A phenylalanine on a helix of the stanniocalcin-like protein from Mytilus stood out in this site, with a phenylalanine and leucines from a 91-residue minibinder gathered around its ring. Every structure and binding outcome described here was computed, not measured.

Target: MTPLRYNMQDVRSECTDWAHNGTCDFYDCFEQRFPCGSSGYALGYGGKYCRKFQQPQFRSLFNAAGQVFLDKMSKCEMDAVLPFYEQQSITCSAEYDMVFKHQEDCYIQSGYCDVVLE

Starting binder: QRLSRRELRRLFRPFSRPFLGLIRFLLKNGLFPEDKAEELLPYFLDEVEGQVDFFFRRRGPERDRDLREVFVRELRAETADIFAYYIRRRQ

Folding the sequences together gives this model.
Amino acid sequence: MTPLRYNMQDVRSECTDWAHNGTCDFYDCFEQRFPCGSSGYALGYGGKYCRKFQQPQFRSLFNAAGQVFLDKMSKCEMDAVLPFYEQQSITCSAEYDMVFKHQEDCYIQSGYCDVVLE
Amino acid sequence: QRLSRRELRRLFRPFSRPFLGLIRFLLKNGLFPEDKAEELLPYFLDEVEGQVDFFFRRRGPERDRDLREVFVRELRAETADIFAYYIRRRQ
């Protein structure tokens, strides 16, 4: 049975602003609020890939539309996580499962609505 | 709790699907210059081991080195196959 993690810090408006702006520091806020460790979603997956795909050498391989897509995808992923950040408690396994069901929707939404359809 | 090899294989497919889907989406939708597709492949191949390692870390300490290597080999092959398919179709 996976134990509940009660929040260790309050929701902070700076952190919600980071999520809305697509700033990867949001994942550090999530971890501070719900410490799930390096095996948890925030440090071990979401934040890791958010920062990796913001590296200049990776981004330089994309054209302008591609760089817009990367930014919109990061924002979409954090928008999907934000409701869980605002809860009073989570389980670390549920954190991962809940976010993963929305991941495909994010890259489809980011491509079809904002990049591909234009 | 220890999962059988069959259960781990069943769980790995849904875990890896978003990674492969993102690659297909990037290649299909013209988000980078055509001559950059081959340069992108190493970036995604380098991520394969990380994906597999994260999968096993969620299940506790690494339990089965032979199965880990099978998943790495399979995901690398699927990644390379996707790139080869889309690169070939642009010609």
């Amino acid at each position: 049975m996976t134990p509940l993690r009660y929040n260790m810090q309050d929701v902070r408006s700076e952190c919600t602003d980071w999520a809305h702006n697509g700033t990867c520091d949001f994942y550090d806020c999530f971890e501070q609020r719900f410490p799930c460790g390096s095996s948890g979603y925030a440090l071990g997956y979401g934040g890791k890939y958010c920062r990796k795909f913001q590296q200049p050498q990776f981004r330089s391989l994309f054209n302008a539309a591609g760089q817009v897509f990367l930014d919109k995808m990061s924002k979409c992923e954090m928008d999907a996580v934000l409701p869980f950040y605002e809860q009073q408690s989570i389980t670390c396994s549920a954190e991962y499962d809940m976010v993963f069901k929305h991941q495909e929707d994010c890259y489809i939404q980011s491509g079809y609505c904002d990049v591909v359809l234009e | 709790q220890r999962l059988s090899r069959r259960e781990l294989r069943r769980l790995f497919r849904p875990f890896s699907r978003p990674f492969l889907g993102l690659i297909r989406f990037l290649l299909k939708n013209g988000l980078f210059p055509e001559d950059k597709a081959e340069e992108l492949l190493p970036y995604f191949l380098d991520e394969v081991e990380g994906q597999v390692d994260f999968f096993f870390r969620r299940r506790g300490p690494e339990r089965d080195r032979d199965l880990r290597e099978v998943f790495v080999r399979e995901l690398r092959a699927e990644t390379a196959d996707i790139f080869a398919y889309y690169i070939r179709r642009r010609q």

That residue was the target's F69, touched by L22, F25 and L26 of the binder's first helix and L31 of the following loop. The binder's second helix ran past the target's L61, F58, Y49, Y45 and Y96. Each mutant was compared with the parent sequence, meaning the best design up to that point.

## Mutant 1: position 42

Changing P to Q at position 42 strengthened the modelled interaction, and this mutant became the parent sequence. Neither side chain had a steady target contact, but elsewhere the binder's P33, K36 and F55 gained packing against the target's F62, L61 and F100, respectively. Proline lacks the backbone NH that a helix needs, so removing it may have let the second helix sit better.

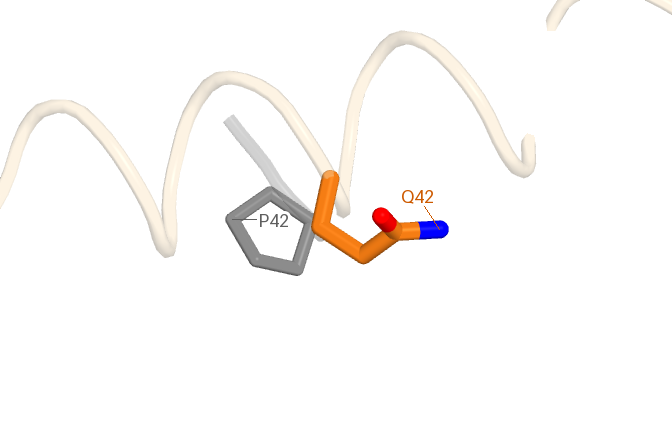
P to Q at binder position 42, with the old side chain gray and the new one orange; target residues, blue in other close-ups, are too distant to be drawn. The close-ups each come from a single predicted structure, whose polar contacts are dashed; only those that persist from model to model count as bonds in the text.

## Mutant 2: positions 33 and 47

With P to M at position 33 and E to P at position 47, the modelled interaction stayed about level, and the parent sequence was kept. In the loop, M33 added packing and a backbone hydrogen bond with the target's L61. In the second helix, P47 gave up glutamate's salt bridges to the target's K48 and K52 and its hydrogen bond to Y49. Gain and loss may have cancelled.

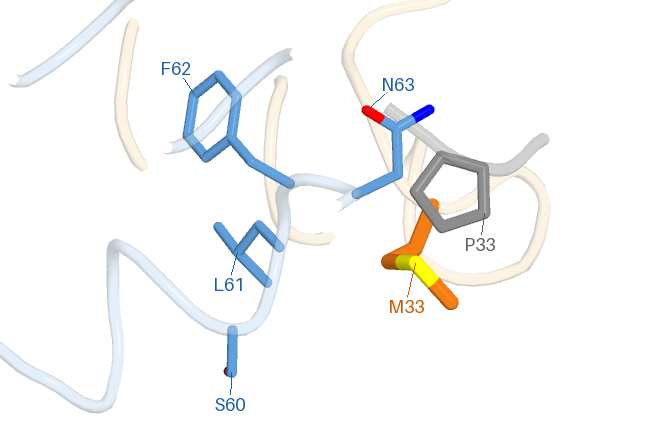
P to M at position 33, beside the target's L61, F62 and N63.

## Mutant 3: position 40

The substitution L to G at position 40 made the modelled interaction much weaker and was dropped. From the second helix, leucine had rested against the target's F58, L61 and F62, whereas glycine only grazed L61. The binder's L31 also lost the target's F69. Glycine probably left a hole in this hydrophobic patch and may have loosened the helix.

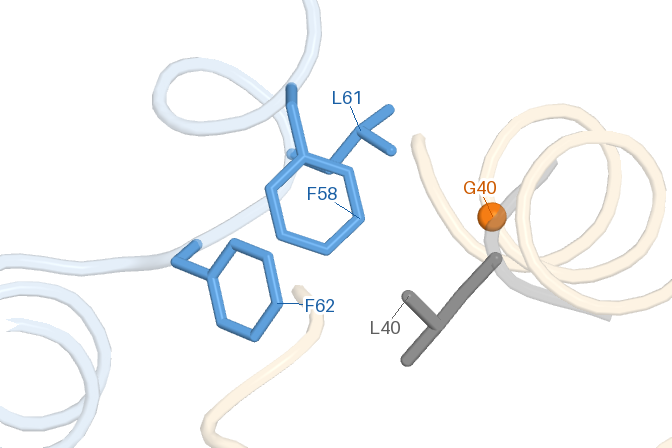
L to G at position 40, with the target's F58, L61 and F62.

## Mutant 4: position 59

R to M at position 59 left the modelled interaction essentially unchanged and was not adopted. Neither residue, late in the second helix, touched the target consistently. The binder's R57 lost a hydrogen bond to the backbone of the target's S39, at no evident cost.

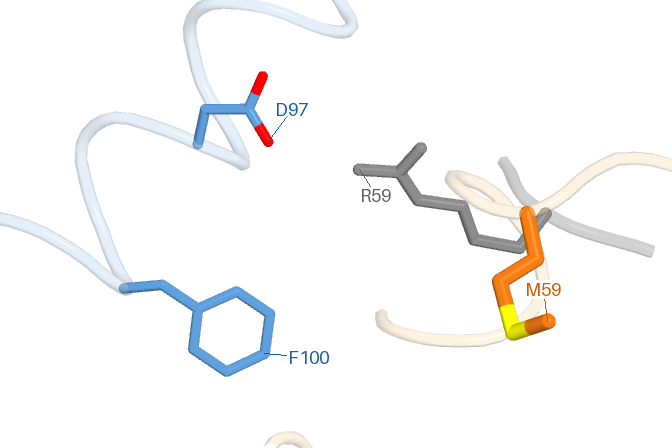
R to M at position 59, near the target's D97 and F100.

## Mutant 5: positions 18 and 54

Pairing P to N at position 18 with F to Y at position 54 made little difference to the modelled interaction, so the parent sequence stayed. In the first helix, N18 traded packing on the target's Q103 for hydrogen bonds with F100 and Y107. Binder F54 had nestled among the target's Y41, Y45, Y96 and V99, but tyrosine retained only Y45. The new polar contacts may have offset that loss.

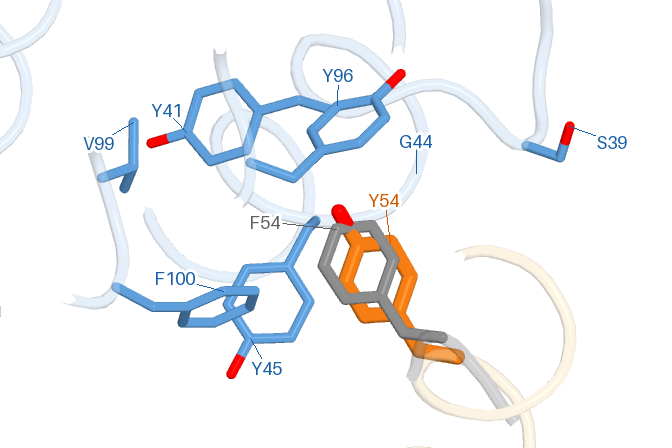
F to Y at position 54, among the target's Y41, Y45, Y96 and V99.

## Mutant 6: positions 25 and 31

After F to L at position 25 and L to I at position 31, the modelled interaction got weaker, and both were discarded. L25 held the target's F69 but lost Y107 and G111. I31 still hydrogen-bonded to the target's N63, but its packing moved from A65 and F69 to F62. Poorer coverage around F69 was a plausible cause, though neither substitution was tested alone.

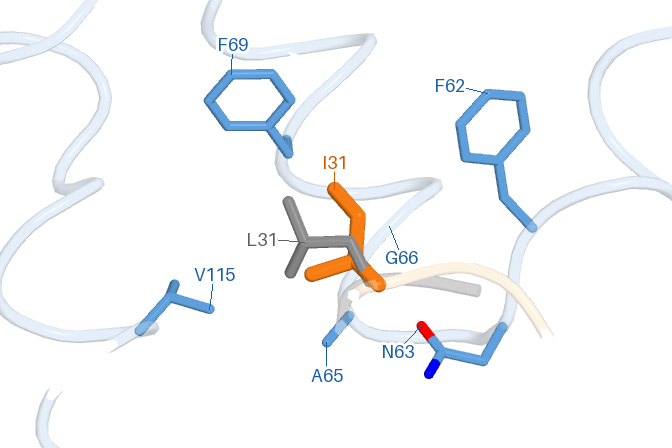
L to I at position 31, with the target's F62, N63, A65, G66 and F69.

## Mutant 7: position 22

Going from L to V at position 22 had no clear effect on the modelled interaction, and leucine was retained. The shorter side chain still met the target's Y107 but no longer reached F69. The binder's other residues on that ring perhaps made the contact dispensable.

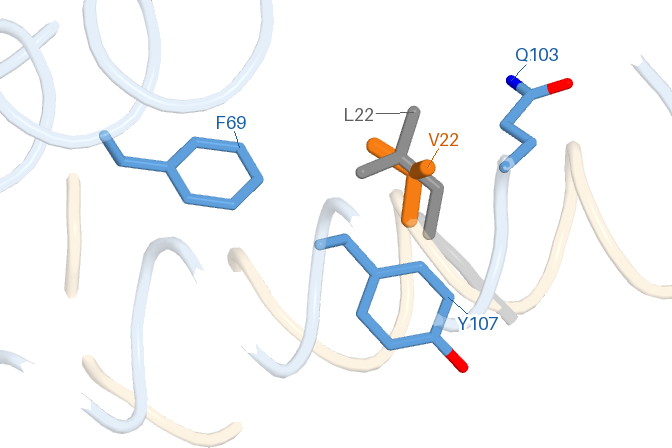
L to V at position 22, near the target's F69 and Y107.

## Mutant 8: positions 17 and 30

R to H at position 17, together with G to Y at position 30, gave a modelled interaction of similar strength, and neither was kept. H17 replaced a salt bridge to the target's E104 with a hydrogen bond and packing. Y30 preserved the loop's hydrogen bond to the target's N63, which came from the backbone and needed no particular side chain.

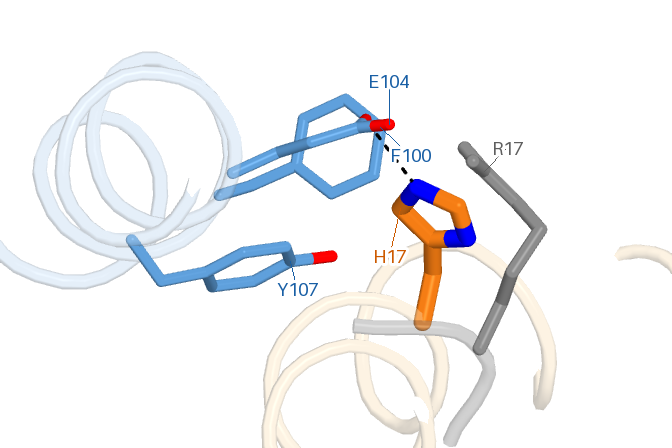
R to H at position 17, beside the target's E104.

## Mutant 9: position 21

The modelled interaction hardly moved with G to F at position 21, so the parent sequence stood. Glycine in the first helix had just brushed the target's Y107, while phenylalanine lay against E104, Y107 and I108. The contacts did not explain why this extra packing brought no benefit.

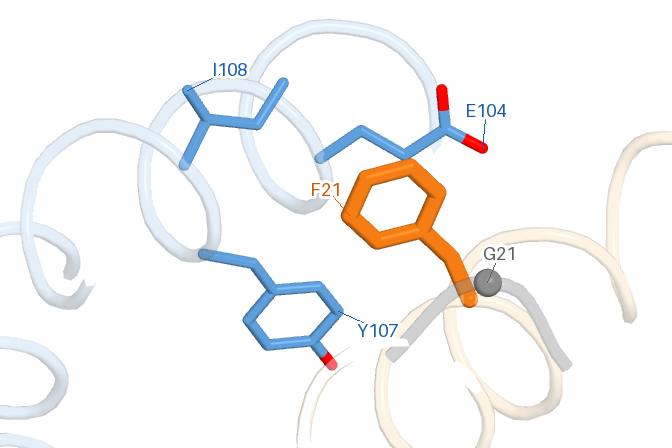
G to F at position 21, with the target's E104, Y107 and I108.

## Mutant 10: positions 36 and 43

Combining K to W at position 36 with Y to W at position 43 weakened the modelled interaction sharply, and the pair was dropped. In the second helix, K36 had leaned on the target's L61, and Y43 on K52 and F58. The mutant could not be placed reliably on the target, so its contacts were unknown. One or both tryptophans may have been too bulky.

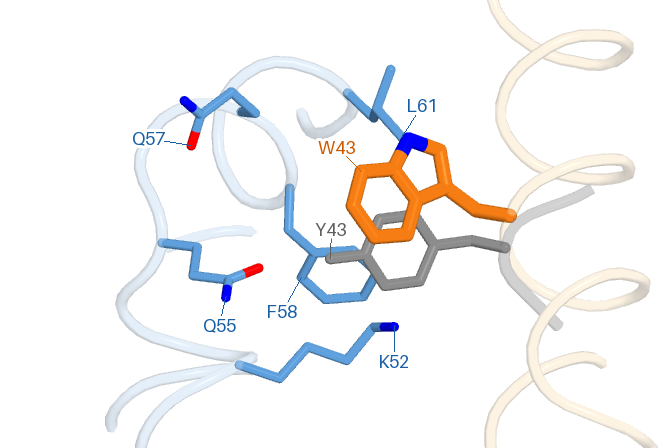
Y to W at position 43, near the target's K52, F58 and L61.

## Mutant 11: positions 17 and 43

With R to A at position 17 and Y to F at position 43, the modelled interaction held steady, and the parent sequence remained. Alanine abandoned the salt bridge to the target's E104, while F43 packed on the target's K52 and F58 as tyrosine had. Neither that bridge nor the tyrosine hydroxyl seemed essential.

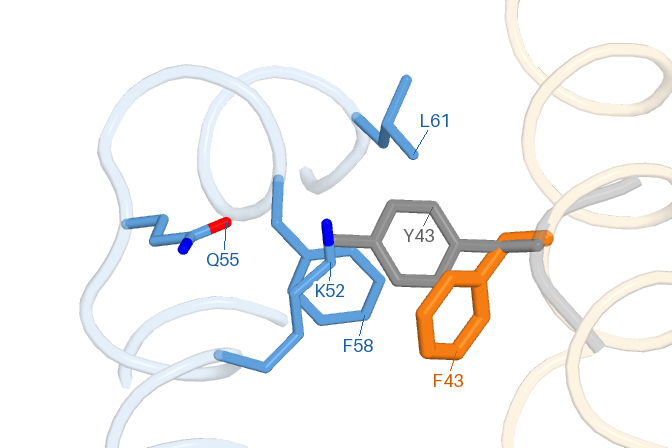
Y to F at position 43, beside the target's K52 and F58.

## Mutant 12: positions 32 and 54

F to I at position 32 plus F to Y at position 54 produced no real change in the modelled interaction and went no further. I32 kept the loop in touch with the target's F62. This time Y54 met the target's Y41, G44, Y45 and F100, leaving Y96 and V99. That aromatic patch apparently accepted more than one ring arrangement.

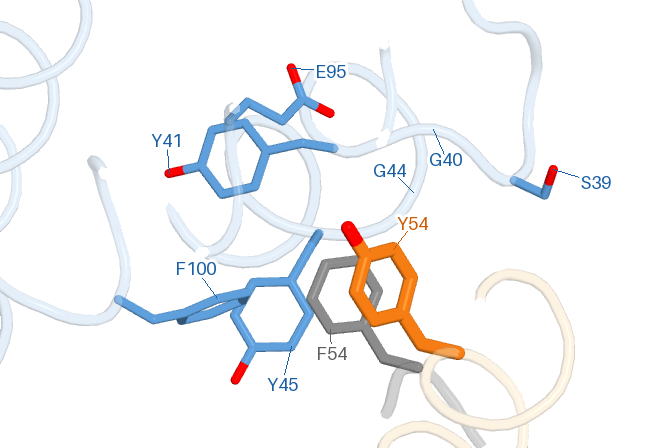
F to Y at position 54, with the target's Y41, G44, Y45 and F100.

## Mutant 13: positions 25 and 43

F to V at position 25 and Y to F at position 43 made the modelled interaction stronger, and both entered the parent sequence. V25 kept the target's F69 and Y107 and exchanged G111 for Y112, while F43 preserved tyrosine's contacts. A compact side chain may have fitted well between these rings, and unlike leucine in mutant 6, it held on to Y107. Still, neither substitution was isolated.

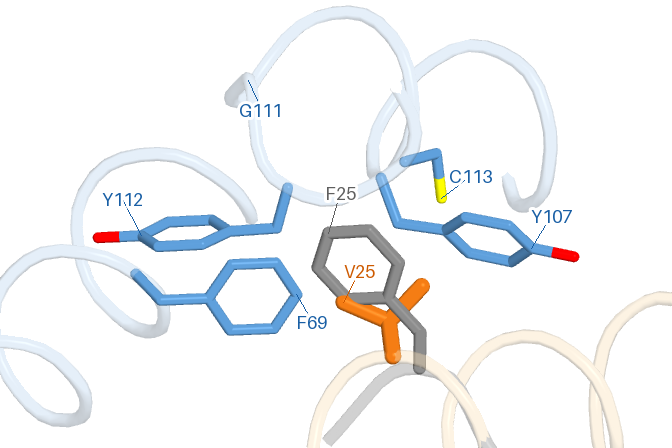
F to V at position 25, among the target's F69, Y107, G111 and Y112.

## Mutant 14: positions 22 and 58

When L to M at position 22 accompanied R to H at position 58, the modelled interaction got stronger, giving a new parent sequence. M22 kept the target's F69 and Y107 and reached F53, and the backbones of binder residues 18 and 22 gained hydrogen bonds to Y107. H58 packed on the target's Y96, as arginine had. Methionine's flexible, nonpolar chain plausibly suited the aromatic pocket, but the gain belonged to the pair.

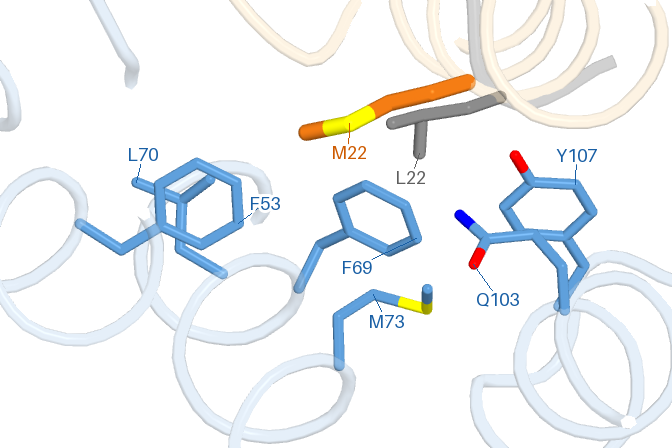
L to M at position 22, with the target's F53, F69 and Y107.

## Mutant 15: positions 15 and 29

Introducing F to Y at position 15 and N to A at position 29 weakened the modelled interaction, so neither was carried forward. Y15 firmed up a faint contact with the target's F100, and A29 still touched Y112. Between them, however, the binder's M22 lost the target's F53, and the backbone hydrogen bonds to Y107 disappeared. The first helix may have shifted.

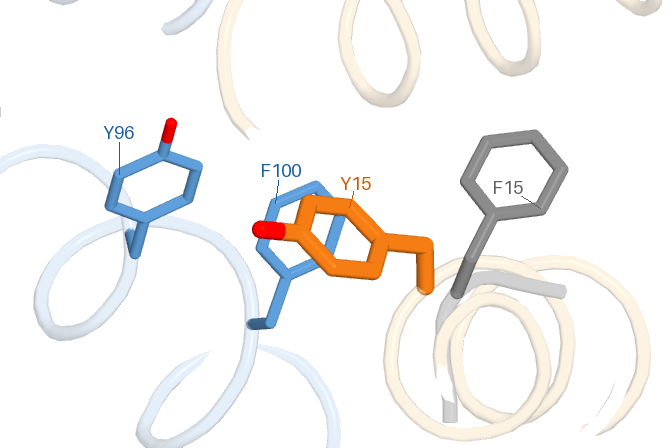
F to Y at position 15, near the target's Y96 and F100.

## Mutant 16: positions 18 and 22

P to I at position 18 with M to L at position 22 left the modelled interaction much as it was, and the parent sequence was retained. I18 added the target's V99 to its packing. L22 lost packing on the target's F53 and Y107, though both positions kept their backbone hydrogen bonds to Y107. Either isoleucine compensated, or methionine mattered less than its contacts suggested.

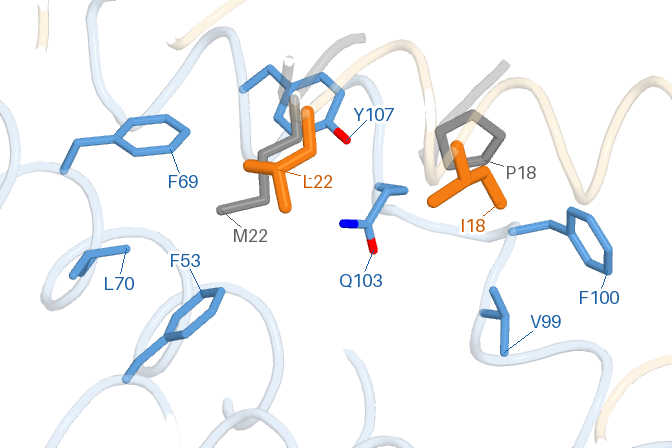
P to I at position 18 and M to L at position 22, with the target's F53, F69, V99, F100 and Y107.

## Mutant 17: position 22

A weaker modelled interaction followed M to K at position 22, and methionine stayed. Lysine touched the target's F53 and M73 and formed a salt bridge with E77, but lost F69 and Y107. The binder's P18 also lost its hydrogen bond to Y107. The salt bridge probably could not repay the cost of putting a charge in a largely nonpolar pocket.

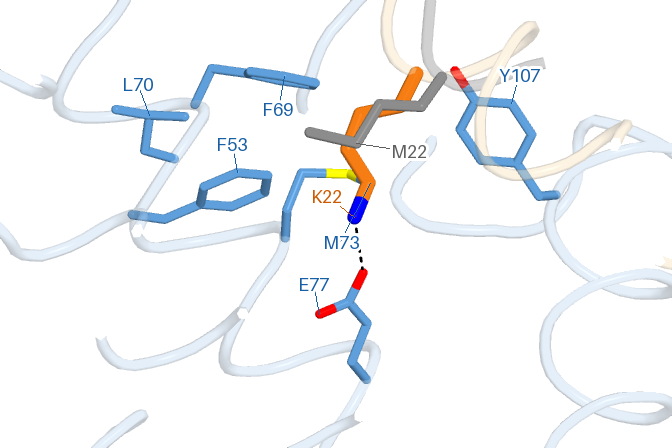
M to K at position 22, with the target's F53, F69, M73, E77 and Y107.

## Mutant 18: position 59

Swapping R to K at position 59 barely altered the modelled interaction, and arginine was kept. In this parent sequence, R59 packed on the target's Y96 and formed a salt bridge with D97. Lysine retained only the packing, suggesting that the bridge contributed little.

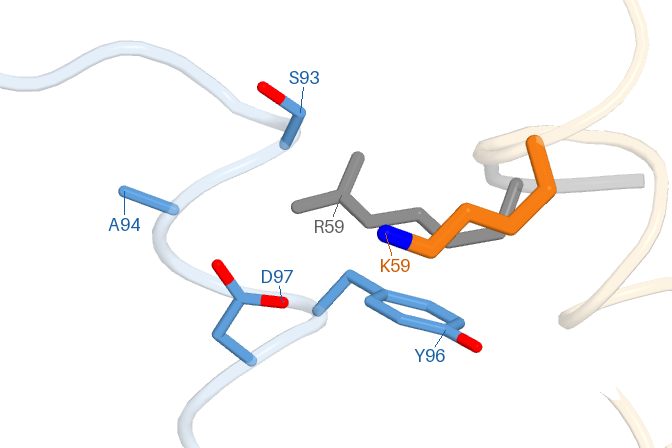
R to K at position 59, beside the target's Y96 and D97.

## What the predictions favored

The best design was mutant 14, with a confidently modelled interface and a much stronger predicted interaction than the start. It carried L to M at position 22, F to V at position 25, P to Q at position 42, Y to F at position 43 and R to H at position 58.

Final binder: QRLSRRELRRLFRPFSRPFLGMIRVLLKNGLFPEDKAEELLQFFLDEVEGQVDFFFRHRGPERDRDLREVFVRELRAETADIFAYYIRRRQ

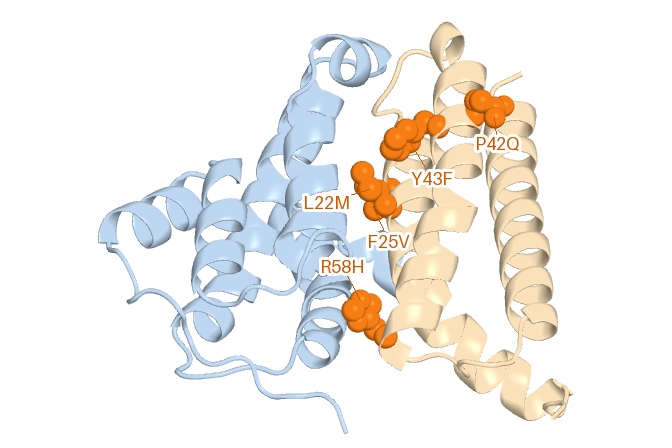
The final complex, with the target pale blue, the binder pale orange and the side chains that differ from the start as orange spheres.

The predictions favored nonpolar side chains around the target's F69 and Y107, with methionine, valine, leucine and leucine at binder positions 22, 25, 26 and 31 in the best design. They also favored leucine at position 40 against the target's F62, and glutamine over proline at position 42. Phenylalanine or tyrosine served at binder positions 43 and 54, facing the target's F58 and Y45, respectively.

Hydrogen bonds from the binder's loop backbone to the target's N63, and from binder Q51 to the target's Y45 and Y49, were part of the final interface, though their value was never isolated. Salt bridges from binder positions 17 and 59 appeared optional. The predictions argued against lysine at position 22, glycine at position 40 and tryptophans at both 36 and 43, and against the paired substitutions that loosened the binder's hold on the target's Y107.